The starting design is a nanobody against a bacterial DUF5615 domain-containing protein. Every structure and outcome here is computed rather than measured.

Target: MKLLVDMNLSPRWVDVLADAGIEAAHWSAVGAFNAQDSEIMAYASASNCVGLTHDLDFGAILAATHGEKPSVVQIRAEDVSPDAIGKQIVIALRQMASELEEGALLTVDPNRTRLRLLPLQLRG

Starting nanobody, numbered sequentially rather than by antibody convention: QLQLVESGGGLVQAGGSLRLSCTASGSTLYMGWFRQGPGKEREFVAVITVRKGSTYYVDSVKGRFTISRDNAKNTLYLQMNSLKSEDTAVYYCAADDTDDYDFDYWGKGTRVTVSS

The predicted pose of the binder on its target:
Amino acid sequence: MKLLVDMNLSPRWVDVLADAGIEAAHWSAVGAFNAQDSEIMAYASASNCVGLTHDLDFGAILAATHGEKPSVVQIRAEDVSPDAIGKQIVIALRQMASELEEGALLTVDPNRTRLRLLPLQLRG
Amino acid sequence: QLQLVESGGGLVQAGGSLRLSCTASGSTLYMGWFRQGPGKEREFVAVITVRKGSTYYVDSVKGRFTISRDNAKNTLYLQMNSLKSEDTAVYYCAADDTDDYDFDYWGKGTRVTVSS
């Protein structure tokens, strides 16, 4: 399992994940700092990476497009630094590794972790 | 109960333009446009996030359609340019007011017909 860390998260995430035995790259080392979300998602899908992000954009695109990839881990916390939520993220990644390999949206906040298998179902 | 009301549909010639509007009665996190053509399944057209204003489009409308939002009016827009007969559909506004990515709220739709 490889992570792609979005521009809205600290590059320190790469080192923290590496210390936990999780391969990761930060988007700043991969592409343009102003790349659109669709470009980042396409790269993550093509590279078999799981996207790590703080905002809701990747999930909204997956939901709207009925997408099966990439898998996304979405941090929903006020403090998204590795010091604040890194241990919880590492635990969640290990627990949900096979789901994330197949296609999932994982939402992590300080109190809980929620998993949705991709593709997300449209309601209505 | 969040309500969505579309307007702006009509008959337009190929190559023409049309602007759809959708007014939401309350707060949303994401809003989007979907469409259903004759005999087809409902398909995604465009989505916008309320906080960042990030947008995404289905490939067939990129460069022709623009999604936008007036946050003060809770109103979503779809500017449709260079319309093609394939764009003929009922256009639905949809919204999500939670971070569970279930588009739970849908308008009744507005019909767009593109004549050749």

Binder Tyr30, Phe44, Val47, Tyr56, Tyr101 and Phe103 gather around the target's helical stretch from Leu56 to Thr65. Charges flank this patch: binder Lys52 pairs with target Asp55 and Asp57, while binder Asp99 and Asp102 meet target arginines.

## Positions 99 and 101

Problem: Is Asp99Glu + Tyr101Gln enhancing, neutral or detrimental for predicted affinity?

Solution: Enhancing, so this becomes the working design. Binder Glu99 keeps the salt bridge to target Arg76, loses Arg114 and reaches Leu56. Binder Gln101 gives up some packing but retains tyrosine's hydrogen bonds to target Gln74 and the Leu56 backbone. Neither swap can be credited alone.

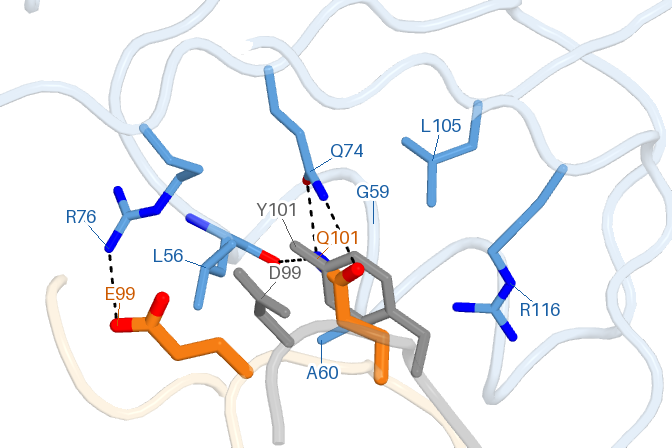
Asp99Glu + Tyr101Gln, with old side chains gray, new ones orange, and target residues including Leu56, Gln74 and Arg76 blue. Only one of the repeated predictions is pictured each time, with dashes for its possible hydrogen bonds; the text follows the consensus of the predictions, so the two can differ.

## Position 54

Problem: Does Ser54Arg raise, lower or preserve predicted binding?

Solution: It roughly preserves it, and the working design stands. Binder Ser54 grazes target Asp37, whereas arginine bridges to Asp37 and Asp57. The cost of ordering and desolvating a long side chain may cancel that gain.

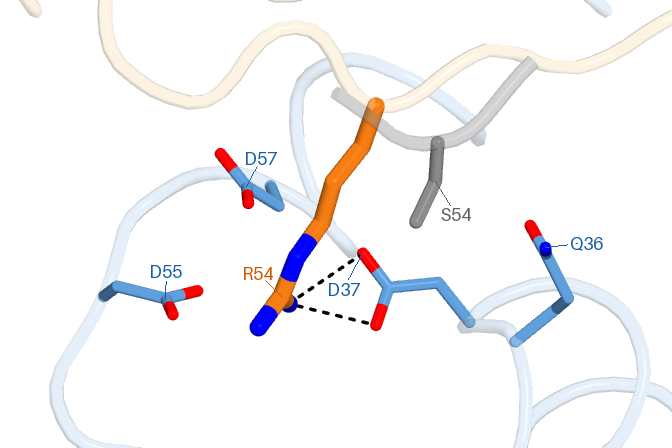
Ser54Arg beside target Asp37 and Asp57.

## Positions 52 and 101

Problem: Is Lys52Arg + Gln101Tyr predicted to bind worse than the working design?

Solution: Yes, worse. Binder Lys52 had paired with target Asp37, and binder Gln101 with target Gln74 and Leu56. The variant cannot be placed reliably, so contacts offer no explanation.

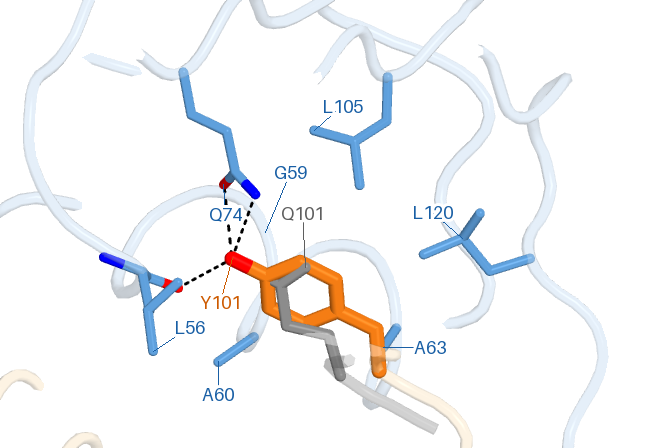
Gln101Tyr near target Leu56, Gln74 and Leu105.

## Positions 47 and 101

Problem: How would you classify the effect of Val47Glu + Gln101Ile on modelled affinity?

Solution: Strongly detrimental, with no dependable pose. Binder Val47 had rested against target Ala64, which offers a carboxylate no partner, and isoleucine cannot make glutamine's side-chain hydrogen bonds. Either mismatch could contribute.

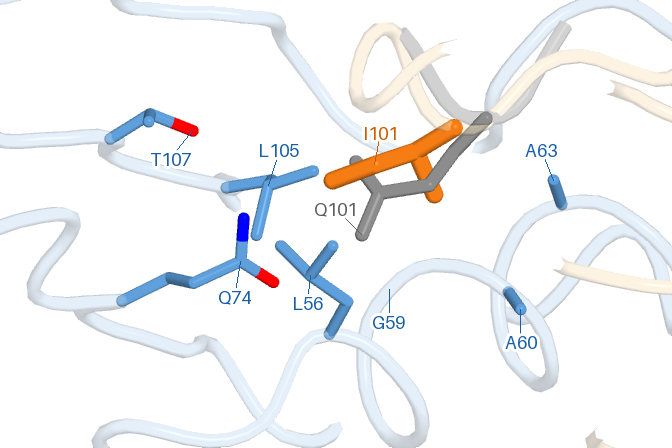
Gln101Ile beside target Leu56, Ala60 and Gln74.

## Positions 30 and 52

Problem: What does Tyr30Arg + Lys52Asp do to expected binding?

Solution: It lowers it sharply, leaving the placement uncertain. Binder Tyr30 had packed against target Leu56, Asp57 and Ala60, and that ring is gone. Reversing binder Lys52's charge probably also repels its former partner, target Asp37.

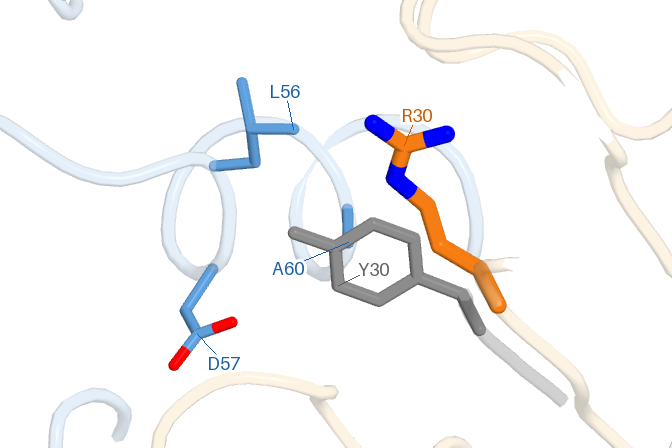
Tyr30Arg near target Leu56, Asp57 and Ala60.

## Position 103

Problem: Is the Phe103Tyr variant a weaker predicted binder than the working design?

Solution: No, it is stronger, and the swap is kept. The ring still lies against target Ala63, Ala64 and Leu122, and now also contacts Ala60 and hydrogen-bonds to its backbone. The hydroxyl plausibly adds an anchor without sacrificing packing.

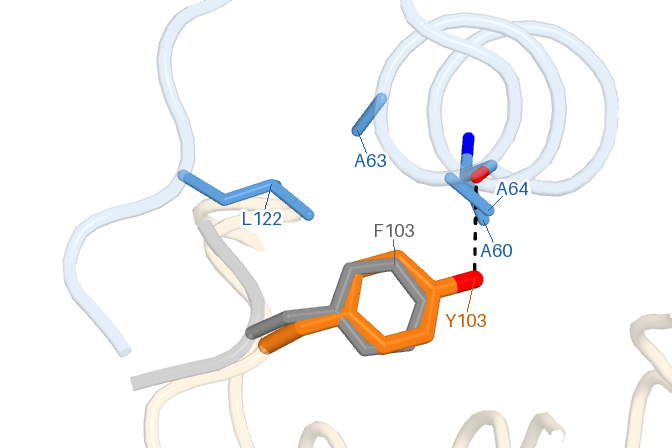
Phe103Tyr among target Ala60, Ala63, Ala64 and Leu122.

## Tyrosine at 101

Problem: Is Gln101Tyr alone enhancing, neutral or detrimental for computed affinity?

Solution: Strongly detrimental, so glutamine stays. Tyrosine preserves the hydrogen bonds to target Leu56 and Gln74 and adds packing against Ala63 and Leu105. These contacts do not explain the drop: touching more of the target need not improve a design.

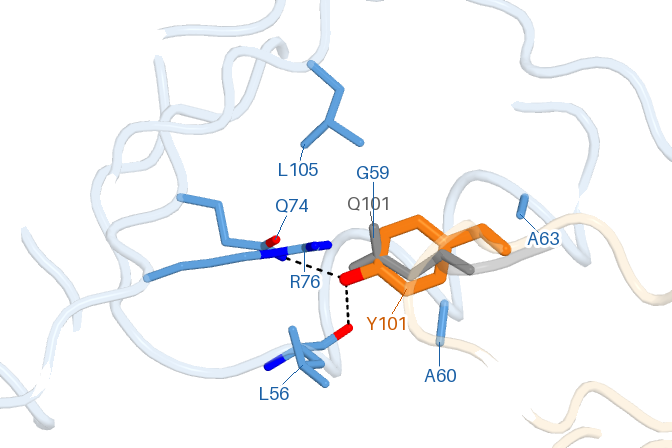
Gln101Tyr beside target Ala63, Gln74 and Leu105.

## Serine at 101

Problem: Does Gln101Ser raise, lower or preserve modelled binding?

Solution: It lowers it. Serine hydrogen-bonds to the backbone of target Ala60 but loses glutamine's packing and its bonds to target Leu56 and Gln74. It is probably too short to span this site.

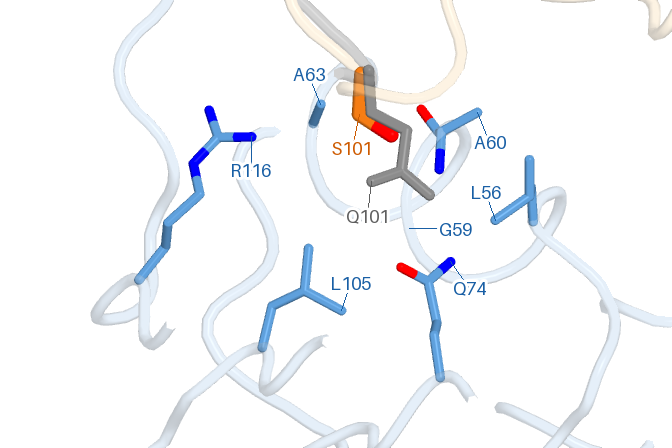
Gln101Ser near target Leu56, Ala60 and Gln74.

## Positions 52 and 101 revisited

Problem: With binder Tyr103 in place, is Lys52Arg + Gln101Tyr expected to bind worse than the working design?

Solution: Yes, far worse. Binder Lys52 had bridged target Asp37, Asp55 and Asp57, and no trustworthy pose shows what replaces this. Gln101Tyr alone is very costly in this background, so arginine need not be responsible.

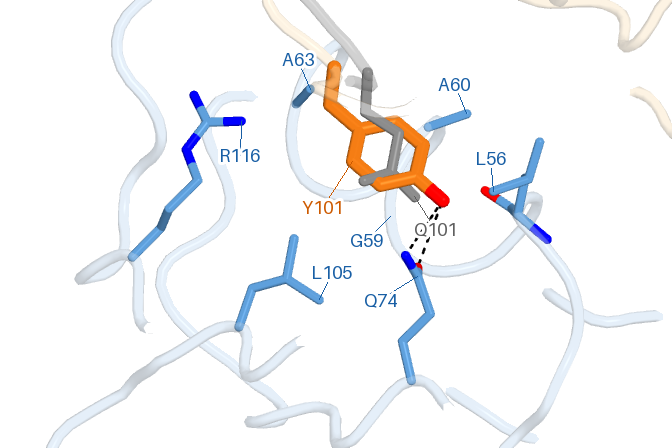
Gln101Tyr with target Leu56, Gly59 and Gln74.

## Position 49

Problem: How would you classify Thr49Tyr for predicted affinity?

Solution: Detrimental. Binder Thr49 sits against target Asp57, which the larger tyrosine only brushes. A compact side chain seems to fit here more easily.

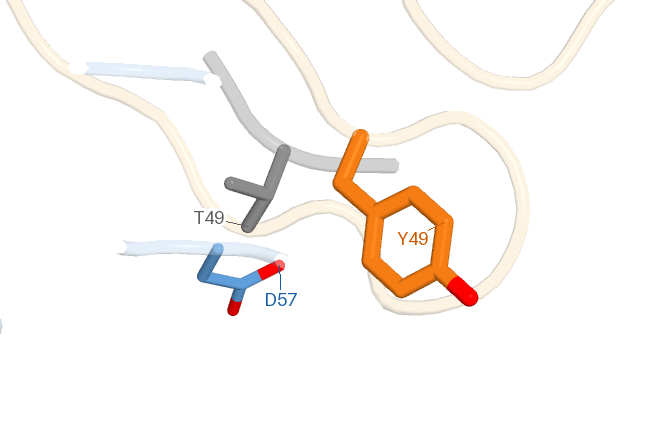
Thr49Tyr beside target Asp57.

## Positions 51, 102 and 103

Problem: What does Arg51Asp + Asp102Asn + Tyr103Lys do to computed binding?

Solution: It lowers it greatly, and no reliable pose emerges. Binder Asp102 loses the charge that paired with target Arg116 and Arg123, binder 103 loses its ring against the helix, and binder 51 brings an acid near target Asp55. Any of these could hurt.

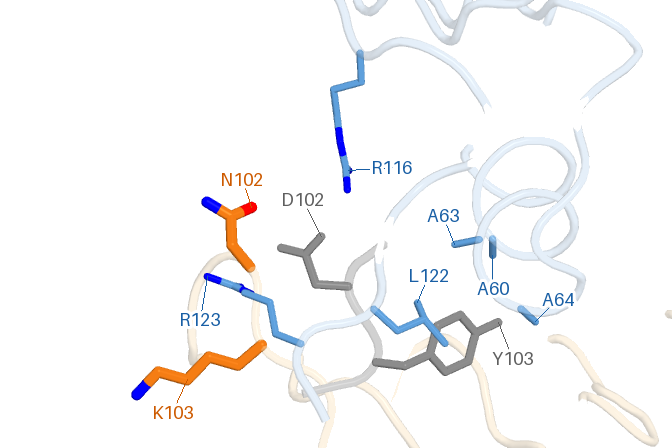
Asp102Asn + Tyr103Lys overlaid on the working design's pose, near target Ala60, Arg116 and Arg123.

## Positions 52, 96 and 104

Problem: Is Lys52Arg + Asp96Leu + Asp104Leu predicted to bind worse than the working design?

Solution: No, better, and all three swaps carry forward. Binder Arg52 bridges target Asp6 and Asp37. Binder Leu96 meets target Ala60, where aspartate had no stable contact, and binder Leu104 trades a salt bridge with target Arg123 for packing. Added nonpolar contact may outweigh the losses, which include binder Glu99's bridge to target Arg76, but individual contributions are unresolved.

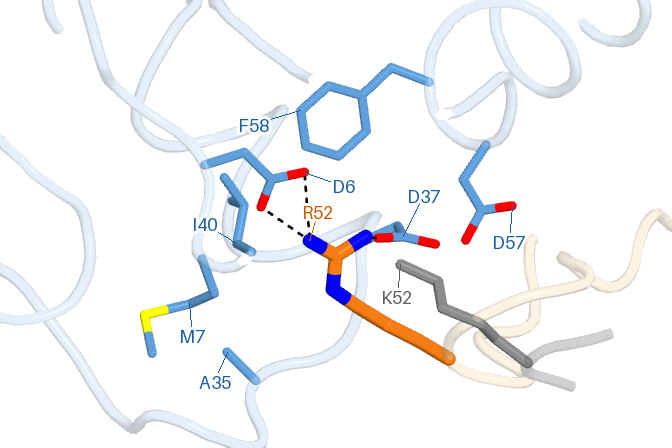
Lys52Arg among target Asp6, Asp37 and Asp57.

## Positions 54 and 103

Problem: Is Ser54Tyr + Tyr103Asp enhancing, neutral or detrimental for expected affinity?

Solution: Strongly detrimental, with uncertain geometry. Binder Ser54 now fits against target Gln36 and Asp37, where a ring may crowd. Aspartate at binder 103 would replace packing against target Ala63 and Ala64 with an ill-suited charge.

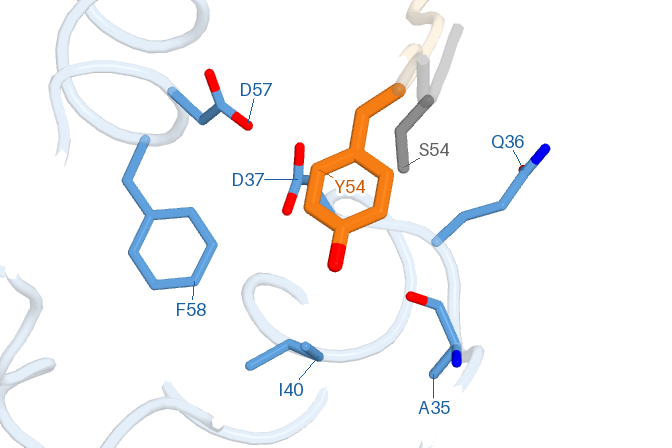
Ser54Tyr overlaid on the working design's pose, beside target Gln36 and Asp37.

## Positions 30, 49 and 104

Problem: Does Tyr30Ala + Thr49Lys + Leu104Tyr raise, lower or preserve predicted binding?

Solution: It lowers it steeply, and the new contacts cannot be read. Alanine would cover less of the target helix than binder Tyr30, while lysine may overfill threonine's place among target Asp37, Asp57 and Ile61. The effect of replacing leucine beside target Arg123 is not isolated either.

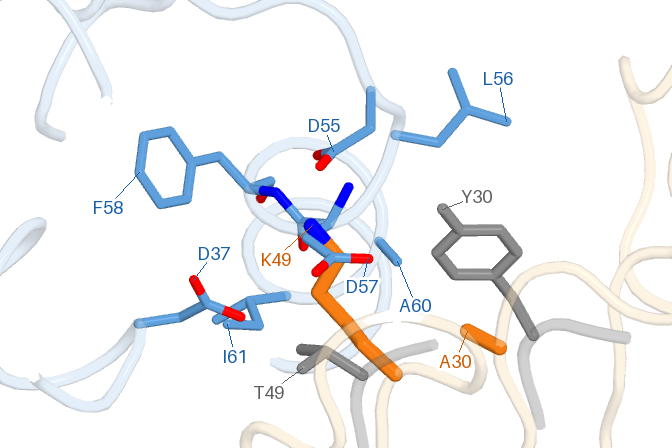
Tyr30Ala + Thr49Lys overlaid on the working design's pose, near target Asp37, Asp57 and Ala60.

## Positions 49, 55 and 102

Problem: Is Thr49Lys + Thr55Gln + Asp102His worse than the working design in modelled binding?

Solution: Yes, far worse, without a credible pose. Lysine may again crowd binder position 49, and histidine would forfeit the salt bridge to target Arg123. Binder Thr55 had only skimmed target Gln36 and Ser38.

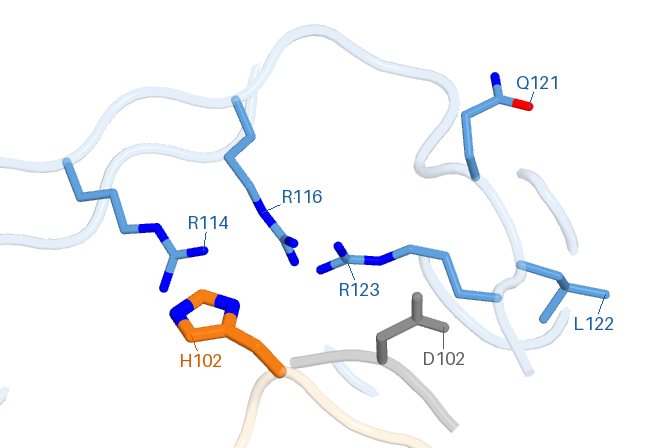
Asp102His overlaid on the working design's pose, near target Arg116 and Arg123.

## Positions 30 and 101

Problem: How would you classify Tyr30Leu + Gln101Tyr for predicted affinity?

Solution: Enhancing, and both swaps are kept. Binder Leu30 drops tyrosine's hydrogen bonds to target Leu56 and Asp57 and settles against Ala60, Ile61 and Ala64. Binder Tyr101 keeps the bond to target Gln74, takes up the Leu56 backbone, and packs against Gly59, Ala60, Ala63, Leu105 and Leu120. Perhaps the smaller leucine makes room for this ring, although other positions have also changed since Gln101Tyr was tried alone.

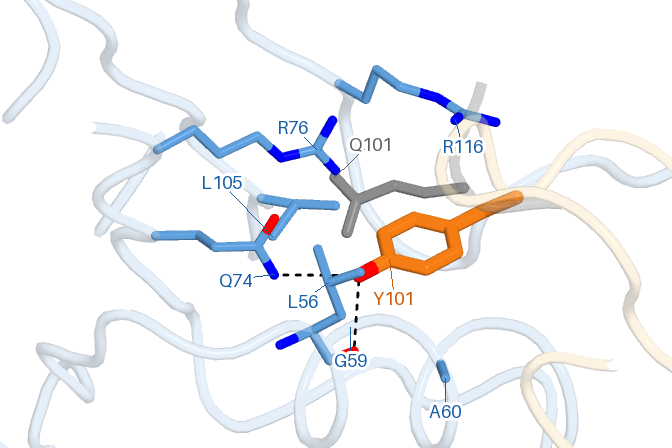
Gln101Tyr among target Leu56, Ala60, Gln74 and Leu105.

## What the target wants

This last variant is the best overall, with predicted binding far better than the start. It carries Tyr30Leu + Lys52Arg + Asp96Leu + Asp99Glu + Phe103Tyr + Asp104Leu, with position 101 back at tyrosine.

Final design: QLQLVESGGGLVQAGGSLRLSCTASGSTLLMGWFRQGPGKEREFVAVITVRRGSTYYVDSVKGRFTISRDNAKNTLYLQMNSLKSEDTAVYYCAALDTEDYDYLYWGKGTRVTVSS

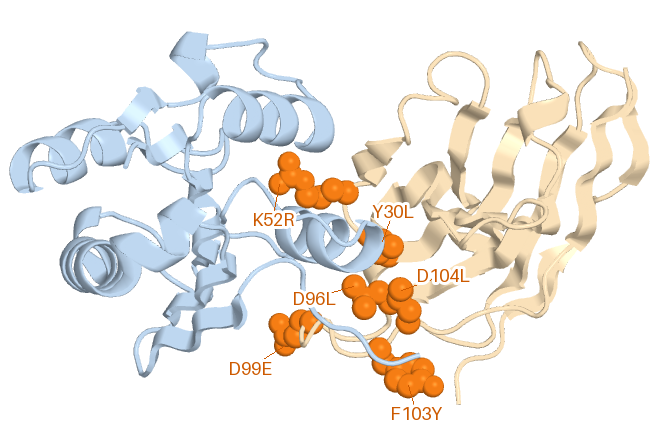
The final complex, with the target pale blue, the binder pale orange and side chains that differ from the start as orange spheres.

The predictions favor nonpolar cover for the target helix around Ala60 to Ala64, supplied by binder Leu30, Tyr56 and Leu96. At binder 101, they favor a hydrogen-bonding side chain long enough to reach target Gln74: glutamine alongside binder Tyr30, or tyrosine alongside Leu30. Tyrosine at binder 103 is the only gain isolated by a single swap, though it ends up against target Arg123 and Gly124.

Around this core, they favor complementary charge. Binder 52 should be positive, facing target Asp37, Asp55 and Asp57, and binder 99 and 102 acidic, facing target Arg76 and Arg116.

They disfavor bulk at binder 49 and serine at 101. On the weaker evidence of combined swaps, they also disfavor charges at binder 30, 47 and 103, an acid at 52, and removal of the acid at 102.